# Designing a minibinder for a Halomonas DUF4376 protein

A protein surface that mixes oily side chains with arginines poses two chemical problems at once. Nonpolar groups are best shielded from water, while charged groups give up water only reluctantly and need polar partners in return. A binder has to meet both demands with side chains that fit the available space.

Our target is a DUF4376 domain-containing protein from Halomonas, possibly one domain of a longer chain, and the binder is an 83-residue helical miniprotein. All the structures and effects described here are computed from models of the interface, and none is measured.

Target sequence: MNYYYSPSTNAFYPLSLRPGYERSDNWPADAIQVTEEEFSMYGRRVPPHGMRRGSDDEGRPVWVPIPPPELADIAARKLASIESSRKAAESEGVEISGIRYAGDPGNRQAIREALENAQDKGIDTFKRWKDSDDQFHLDHPVADVWAALRAIAERRSELIDREGELAKQIDDALEAEDREALEAIEWSEG

Starting binder: QEELTEEEIIELLEEQFEVAEKIAKEKKNSGEEIIEIFKNLLEPLIKNGQDLKFFLDFFYAFAANSGIDTKIYYELEEYIEKQ

In silico complex, binder last:
Amino acid sequence: MNYYYSPSTNAFYPLSLRPGYERSDNWPADAIQVTEEEFSMYGRRVPPHGMRRGSDDEGRPVWVPIPPPELADIAARKLASIESSRKAAESEGVEISGIRYAGDPGNRQAIREALENAQDKGIDTFKRWKDSDDQFHLDHPVADVWAALRAIAERRSELIDREGELAKQIDDALEAEDREALEAIEWSEG
Amino acid sequence: QEELTEEEIIELLEEQFEVAEKIAKEKKNSGEEIIEIFKNLLEPLIKNGQDLKFFLDFFYAFAANSGIDTKIYYELEEYIEKQ
């Protein structure tokens, strides 16, 4: 079989279909005939890792490295990753006297509702409290649940501040065009 | 289901190549949709006992150009062999 390769379209064109391509005005002007070996290597094989098909200075097909992503794309991915890590750390919540209170939005709301009901009823203890590890506690102090809600809020504030610090580092690395610095930034609490 | 002329086969291939190329460029995991297009082109050629040379030349170039998953490529070859 005889094939042509066009550097501008980065595509192969069979000679047998040339009349049809020419009738539709789709035969590339820069198409050059390639060997069956070239077609087999660059048209029928999966590219080597980290490579894609490209063309050499003579317009022949070769493997070339895949270009690295743009710095702005890296920065956007880093910002999204840091936000995701902050939310995961937030959801872990707090532990007070061996009892865990999860910090996810749903549990924060459930805690608020329980505290509002306790206030409406004028009670100082929950007869039975189910913690975030599914353990039950009898006569659980309402004051301890208030302390947990405040600790969750303080923890969330600290995590958001840390996210902001890392976001600034990402913005600074992007402004400096410092790829190595940008790629090194990962979620950490300090 | 009359035998298609060489010129009619080329016209059908050109028309469907544009459709398949657009699908491959616009959709990830478009291989099943693309193979159905080519099976539909094959059916009348096979039924009439026609030479598949132009179809195969077209398909191999298309596969090379579109980066079709080799698994789907082998599925089409297997379909052809069973006919």

Each step makes one or more replacements in the binder and compares the result with the parent sequence, the best design up to that point.

## Step 1: threonine 70 to lysine

Thr70, in the binder's fourth helix, becomes a longer, positively charged lysine. The starting design cannot be placed reliably on the target, so the threonine has no contacts to report.

Predicted affinity decreases, and the replacement is dropped. The variant's placement is just as uncertain, which makes the comparison weak and leaves no contacts to explain it.

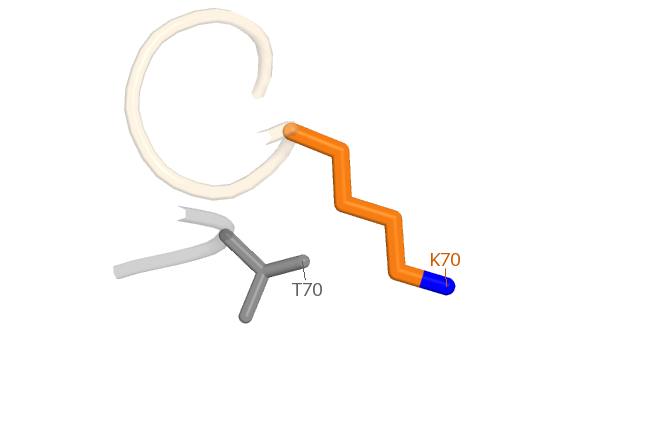
Threonine 70 to lysine, with no target residue near enough to draw; close-ups show old side chains in gray, new ones in orange and target residues in blue. Dashes in these pictures mark polar contacts in a single prediction; the description keeps to bonds found in a majority of the models.

## Step 2: glutamate 14 to leucine and lysine 27 to glutamate

Glu14 lies in the binder's first helix and Lys27 in a loop. With the parent still undocked, neither has a known partner.

Predicted affinity increases, and both replacements enter the parent sequence. The binder now settles into a pose, with Leu14 against the target's Gly20 and Tyr21, while Glu27 makes no consistent contact. Glycine leaves room beside the tyrosine ring that a leucine could fill without burying a charge. That is a plausible source of the gain, although the two changes are not tested separately.

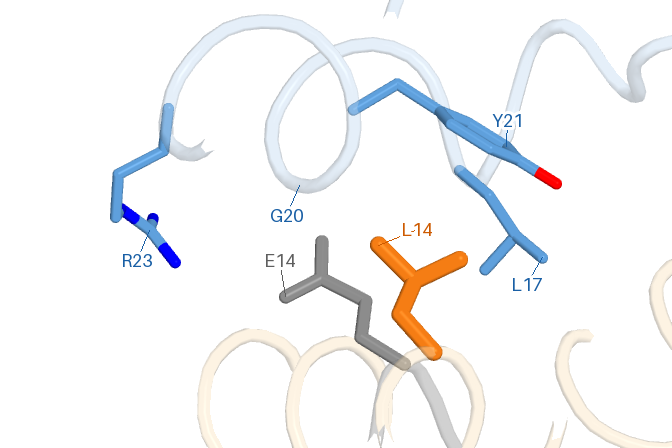
Glutamate 14 to leucine, beside the target's Leu17, Gly20, Tyr21 and Arg23.

## Step 3: threonine 70 to lysine and tyrosine 73 to glutamate

Both positions are in the fourth helix. Thr70 grazes the target's Val46, and Tyr73 hydrogen-bonds to the backbone of its Gly43.

The result is a large increase in predicted affinity, and the pair is carried forward. Glu73 forms a salt bridge with the target's Arg44. Lys70 hydrogen-bonds to that arginine's backbone and rests against Val46, though it also brings a positive charge close to Arg44. The new salt bridge is an appealing explanation, but the credit belongs to the pair, since step 1 tested the lysine only in a different, undocked background.

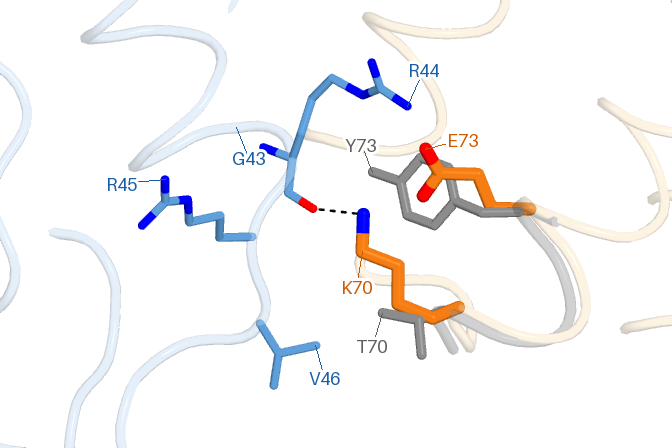
Threonine 70 to lysine and tyrosine 73 to glutamate, with the target's Gly43, Arg44, Arg45 and Val46.

## Step 4: alanine 64 to tyrosine

Ala64, in the third helix, nestles against the target's Phe39 and Gly43 and makes a backbone hydrogen bond to its Arg53.

Predicted affinity decreases sharply, so alanine stays. The model no longer finds a dependable binding position. Probably the helix lies so close to the target here that a methyl group fits and an aromatic ring does not.

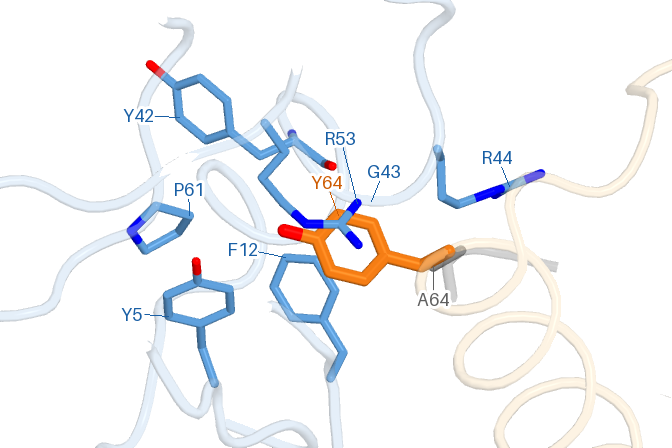
Alanine 64 to tyrosine, overlaid on the parent's pose near the target's Phe12, Gly43, Arg44 and Arg53.

## Step 5: alanine 61 to arginine and lysine 70 to leucine

The binder's Ala61 sits against the target's Pro14, on a strand. Lys70 holds its contacts with Val46 and the Arg44 backbone.

Together these bring a steep decrease in predicted affinity and are discarded. The docking becomes uncertain. Arginine may be too large for the space beside Pro14, and leucine cannot make lysine's hydrogen bond, but this step cannot apportion the loss.

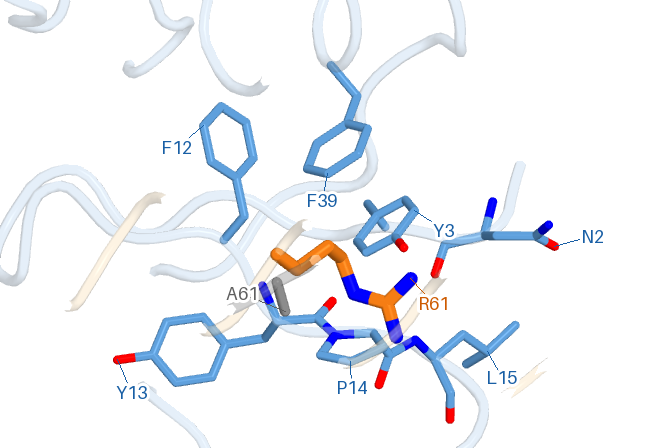
Alanine 61 to arginine, overlaid on the parent's pose near the target's Tyr3, Phe12, Pro14 and Phe39.

## Step 6: glutamate 7 to alanine and leucine 56 to serine

Glu7, in the first helix, lies along the target's Arg23 and forms a salt bridge with it. Leu56, in the third, only brushes the target's Tyr3.

Predicted affinity decreases, and the parent sequence stands. Ala7 retains just a faint contact with Arg23, while Ser56 brushes Tyr3 as leucine did. The lost charge pair is the likelier cause, though serine could also weaken the binder's helix.

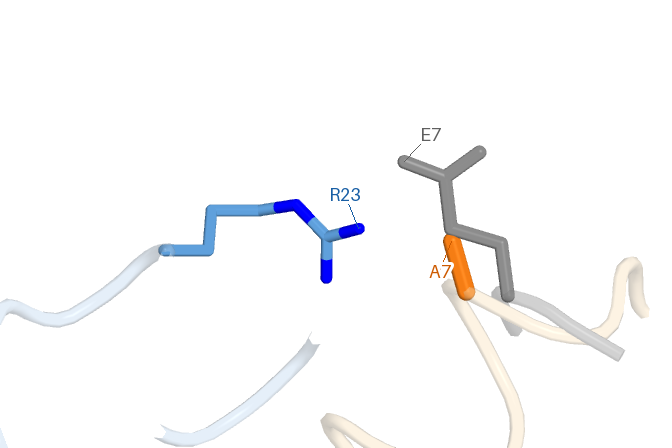
Glutamate 7 to alanine, next to the target's Arg23.

## Step 7: glutamate 7 to aspartate

The same partner of the target's Arg23 now becomes an acid one carbon shorter.

Predicted affinity is essentially unchanged, and Glu7 remains. Aspartate still forms the salt bridge, though it no longer packs along the arginine. Taken with step 6, this suggests that charge matters more here than length.

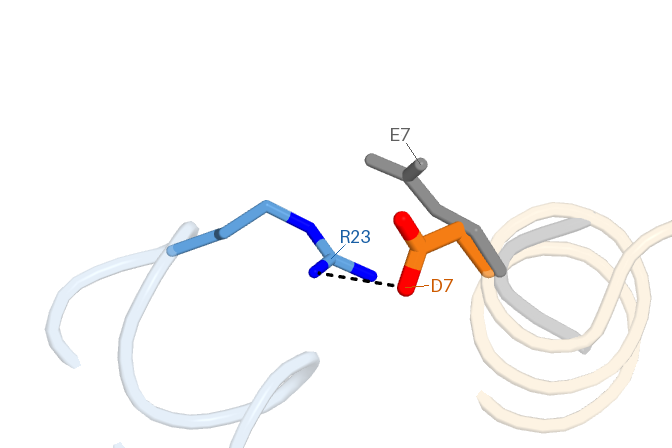
Glutamate 7 to aspartate, next to the target's Arg23.

## Step 8: aspartate 57 to alanine and glutamate 77 to phenylalanine

Asp57, in the third helix, touches the target's Pro14, hydrogen-bonds to its Ser16 and makes a backbone hydrogen bond to its Tyr3. Glu77, in the fourth, forms a second salt bridge to the target's Arg44.

A large decrease in predicted affinity rules out this variant, which also loses its well-defined pose. Two acids with polar partners have become nonpolar at once, so either or both could be responsible.

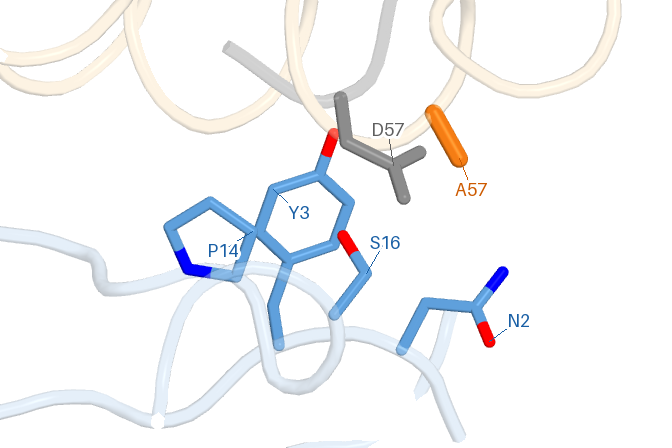
Aspartate 57 to alanine, overlaid on the parent's pose with the target's Asn2, Tyr3, Pro14 and Ser16.

## Step 9: phenylalanine 54 to tyrosine and alanine 61 to serine

Each of these third-helix residues gains a hydroxyl. Phe54 covers the target's Ser16 and Leu17, and Ala61 meets its Pro14.

Predicted affinity holds about level, and neither replacement is adopted. Both new side chains keep the old contacts. There appears to be room for an extra oxygen at each position, but no new hydrogen bond to the target rewards it.

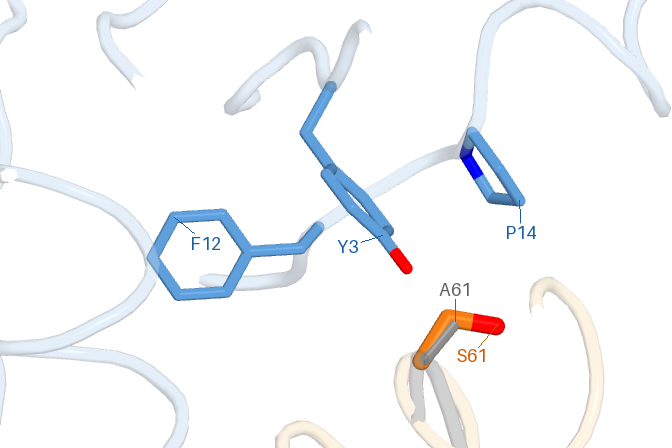
Alanine 61 to serine, with the target's Tyr3, Phe12 and Pro14.

## Step 10: leucine 14 to arginine

The binder's Leu14, which lies against the target's Gly20 and Tyr21, becomes a long, charged residue.

Predicted affinity decreases greatly, so leucine is retained. Arg14 loses Tyr21 and scarcely reaches Gly20. This single replacement supports the reading of step 2: the patch seems to prefer nonpolar packing to a charge of either sign.

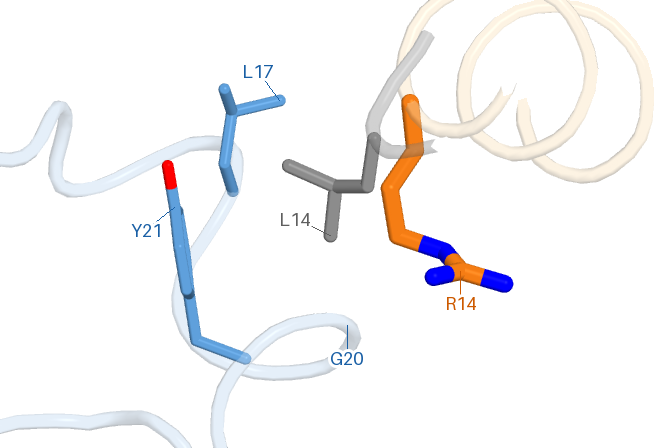
Leucine 14 to arginine, beside the target's Leu17, Gly20 and Tyr21.

## Step 11: phenylalanine 17 to glutamine

Phe17 is about one helical turn beyond the binder's Leu14 and has no consistent contact with the target.

Here predicted affinity increases, and Gln17 joins the parent sequence. Its amide hydrogen-bonds to the target's Tyr21. The gain likely comes from exchanging an unengaged ring for a flexible polar group, so that the tyrosine now has both a packing partner and a hydrogen-bonding partner.

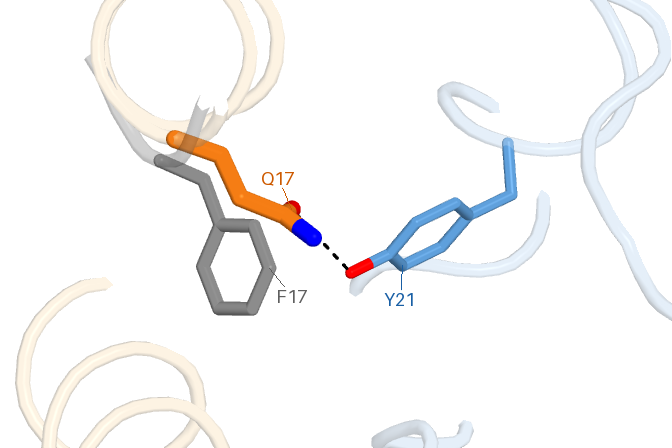
Phenylalanine 17 to glutamine, with the target's Tyr21.

## Step 12: leucine 56 to isoleucine

The binder's Leu56, in marginal contact with the target's Tyr3, is exchanged for its isomer.

There is no appreciable change in predicted affinity, and leucine stays. Ile56 makes the same glancing contact, so this position probably contributes little directly to the interface.

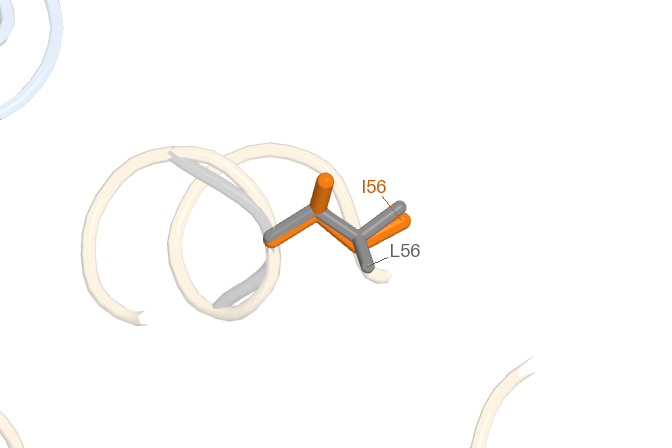
Leucine 56 to isoleucine, with no target residue near enough to draw.

## Step 13: glutamate 11 to aspartate and lysine 70 to glutamine

Glu11, in the first helix, makes another salt bridge to the target's Arg23. Lys70 touches the target's Val46 and hydrogen-bonds to the Arg44 backbone.

Predicted affinity stays about the same, leaving the parent sequence as it is. Asp11 preserves the salt bridge, while Gln70 only skims Arg44. Unless the two effects cancel, the lysine's contacts seem dispensable, perhaps because losing them also removes a positive charge near the arginine. That points tentatively to Glu73 as the main contributor in step 3.

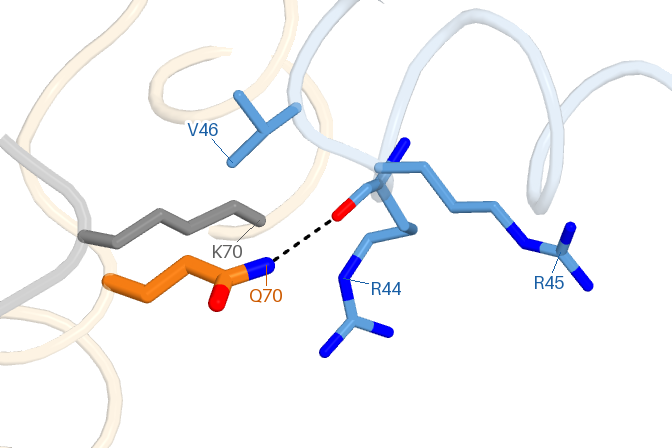
Lysine 70 to glutamine, with the target's Arg44, Arg45 and Val46.

## Step 14: alanine 61 to lysine

The binder's Ala61, against the target's Pro14, is this time the only residue replaced.

The decrease in predicted affinity is large, and alanine is kept. No reliable pose emerges. Serine is tolerated here, whereas both variants with a long, positive side chain lose their docking. Crowding is a likely reason, though size and charge are not separated.

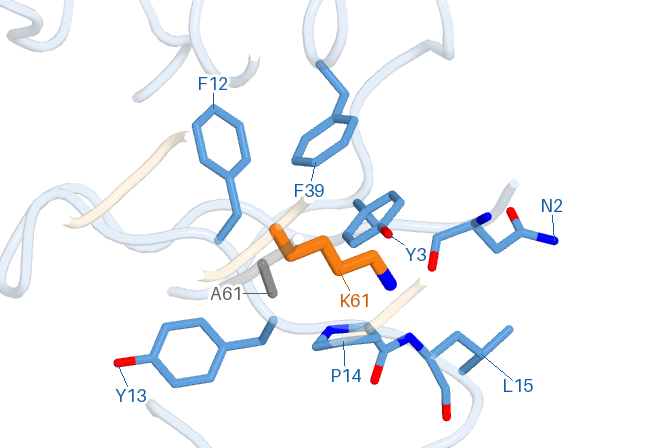
Alanine 61 to lysine, overlaid on the parent's pose near the target's Tyr3, Phe12, Pro14 and Phe39.

## Step 15: glutamate 11 to arginine and leucine 14 to isoleucine

In the first helix, Glu11 pairs with the target's Arg23, and Leu14 covers its Gly20 and Tyr21.

Predicted affinity decreases markedly, and both replacements are set aside. Arg11 has no lasting contact, and Ile14 touches the target's Tyr21 and Asn26. The binder's Ile10 now meets Gly20 and its Ala64 meets the target's Phe12, suggesting a shifted pose. Turning an attraction to Arg23 into a repulsion could explain the loss, but isoleucine's different branching may contribute.

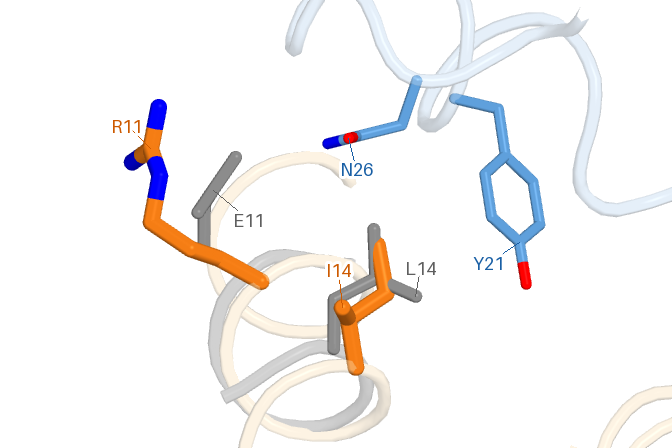
Leucine 14 to isoleucine and glutamate 11 to arginine, with the old binder overlaid on the new pose and the target's Tyr21 and Asn26 drawn.

## The resulting design

The best design is the one from step 11, carrying Leu14, Gln17, Glu27, Lys70 and Glu73. Its predicted affinity is far higher than the starting binder's, and its interface is modelled with confidence.

Final binder: QEELTEEEIIELLLEQQEVAEKIAKEEKNSGEEIIEIFKNLLEPLIKNGQDLKFFLDFFYAFAANSGIDKKIEYELEEYIEKQ

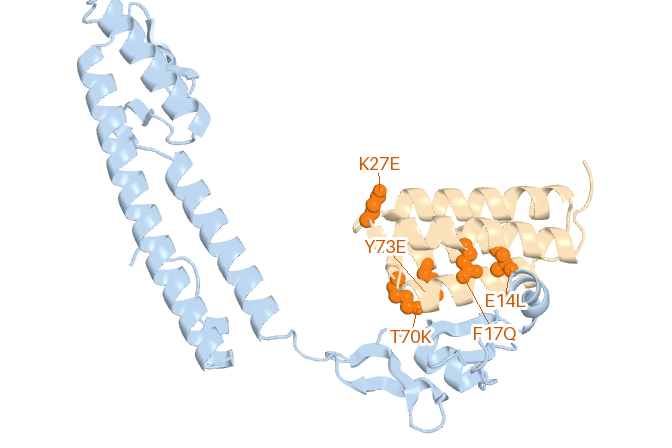
The final complex, with the target in pale blue, the binder in pale orange and side chains that differ from the start as orange spheres.

## What this target wants from a binder

The predictions favor acids facing the target's arginines: binder positions 7 and 11 for Arg23, where glutamate or aspartate serves, and glutamates 73 and 77 for Arg44. They also favor leucine at 14 against the target's Gly20 and Tyr21, with glutamine at 17 hydrogen-bonding to that tyrosine.

Along the third helix, the models favor small residues: alanine or serine at 61 and alanine at 64. Asp57 supplies hydrogen bonds, and an aromatic ring at 54 covers the target's Ser16 and Leu17. The binder's Ile10 and Phe58 also touch Leu17, its Tyr60 meets Phe39 and Arg44, and its Asn65 bonds to the Phe12 backbone, though none of these four is varied. Positions 56 and 70 tolerate some change.

The predictions argue against bulk at 61 or 64 and charge at 14. Removing or reversing the interface acids also looks costly, although that evidence comes from paired replacements.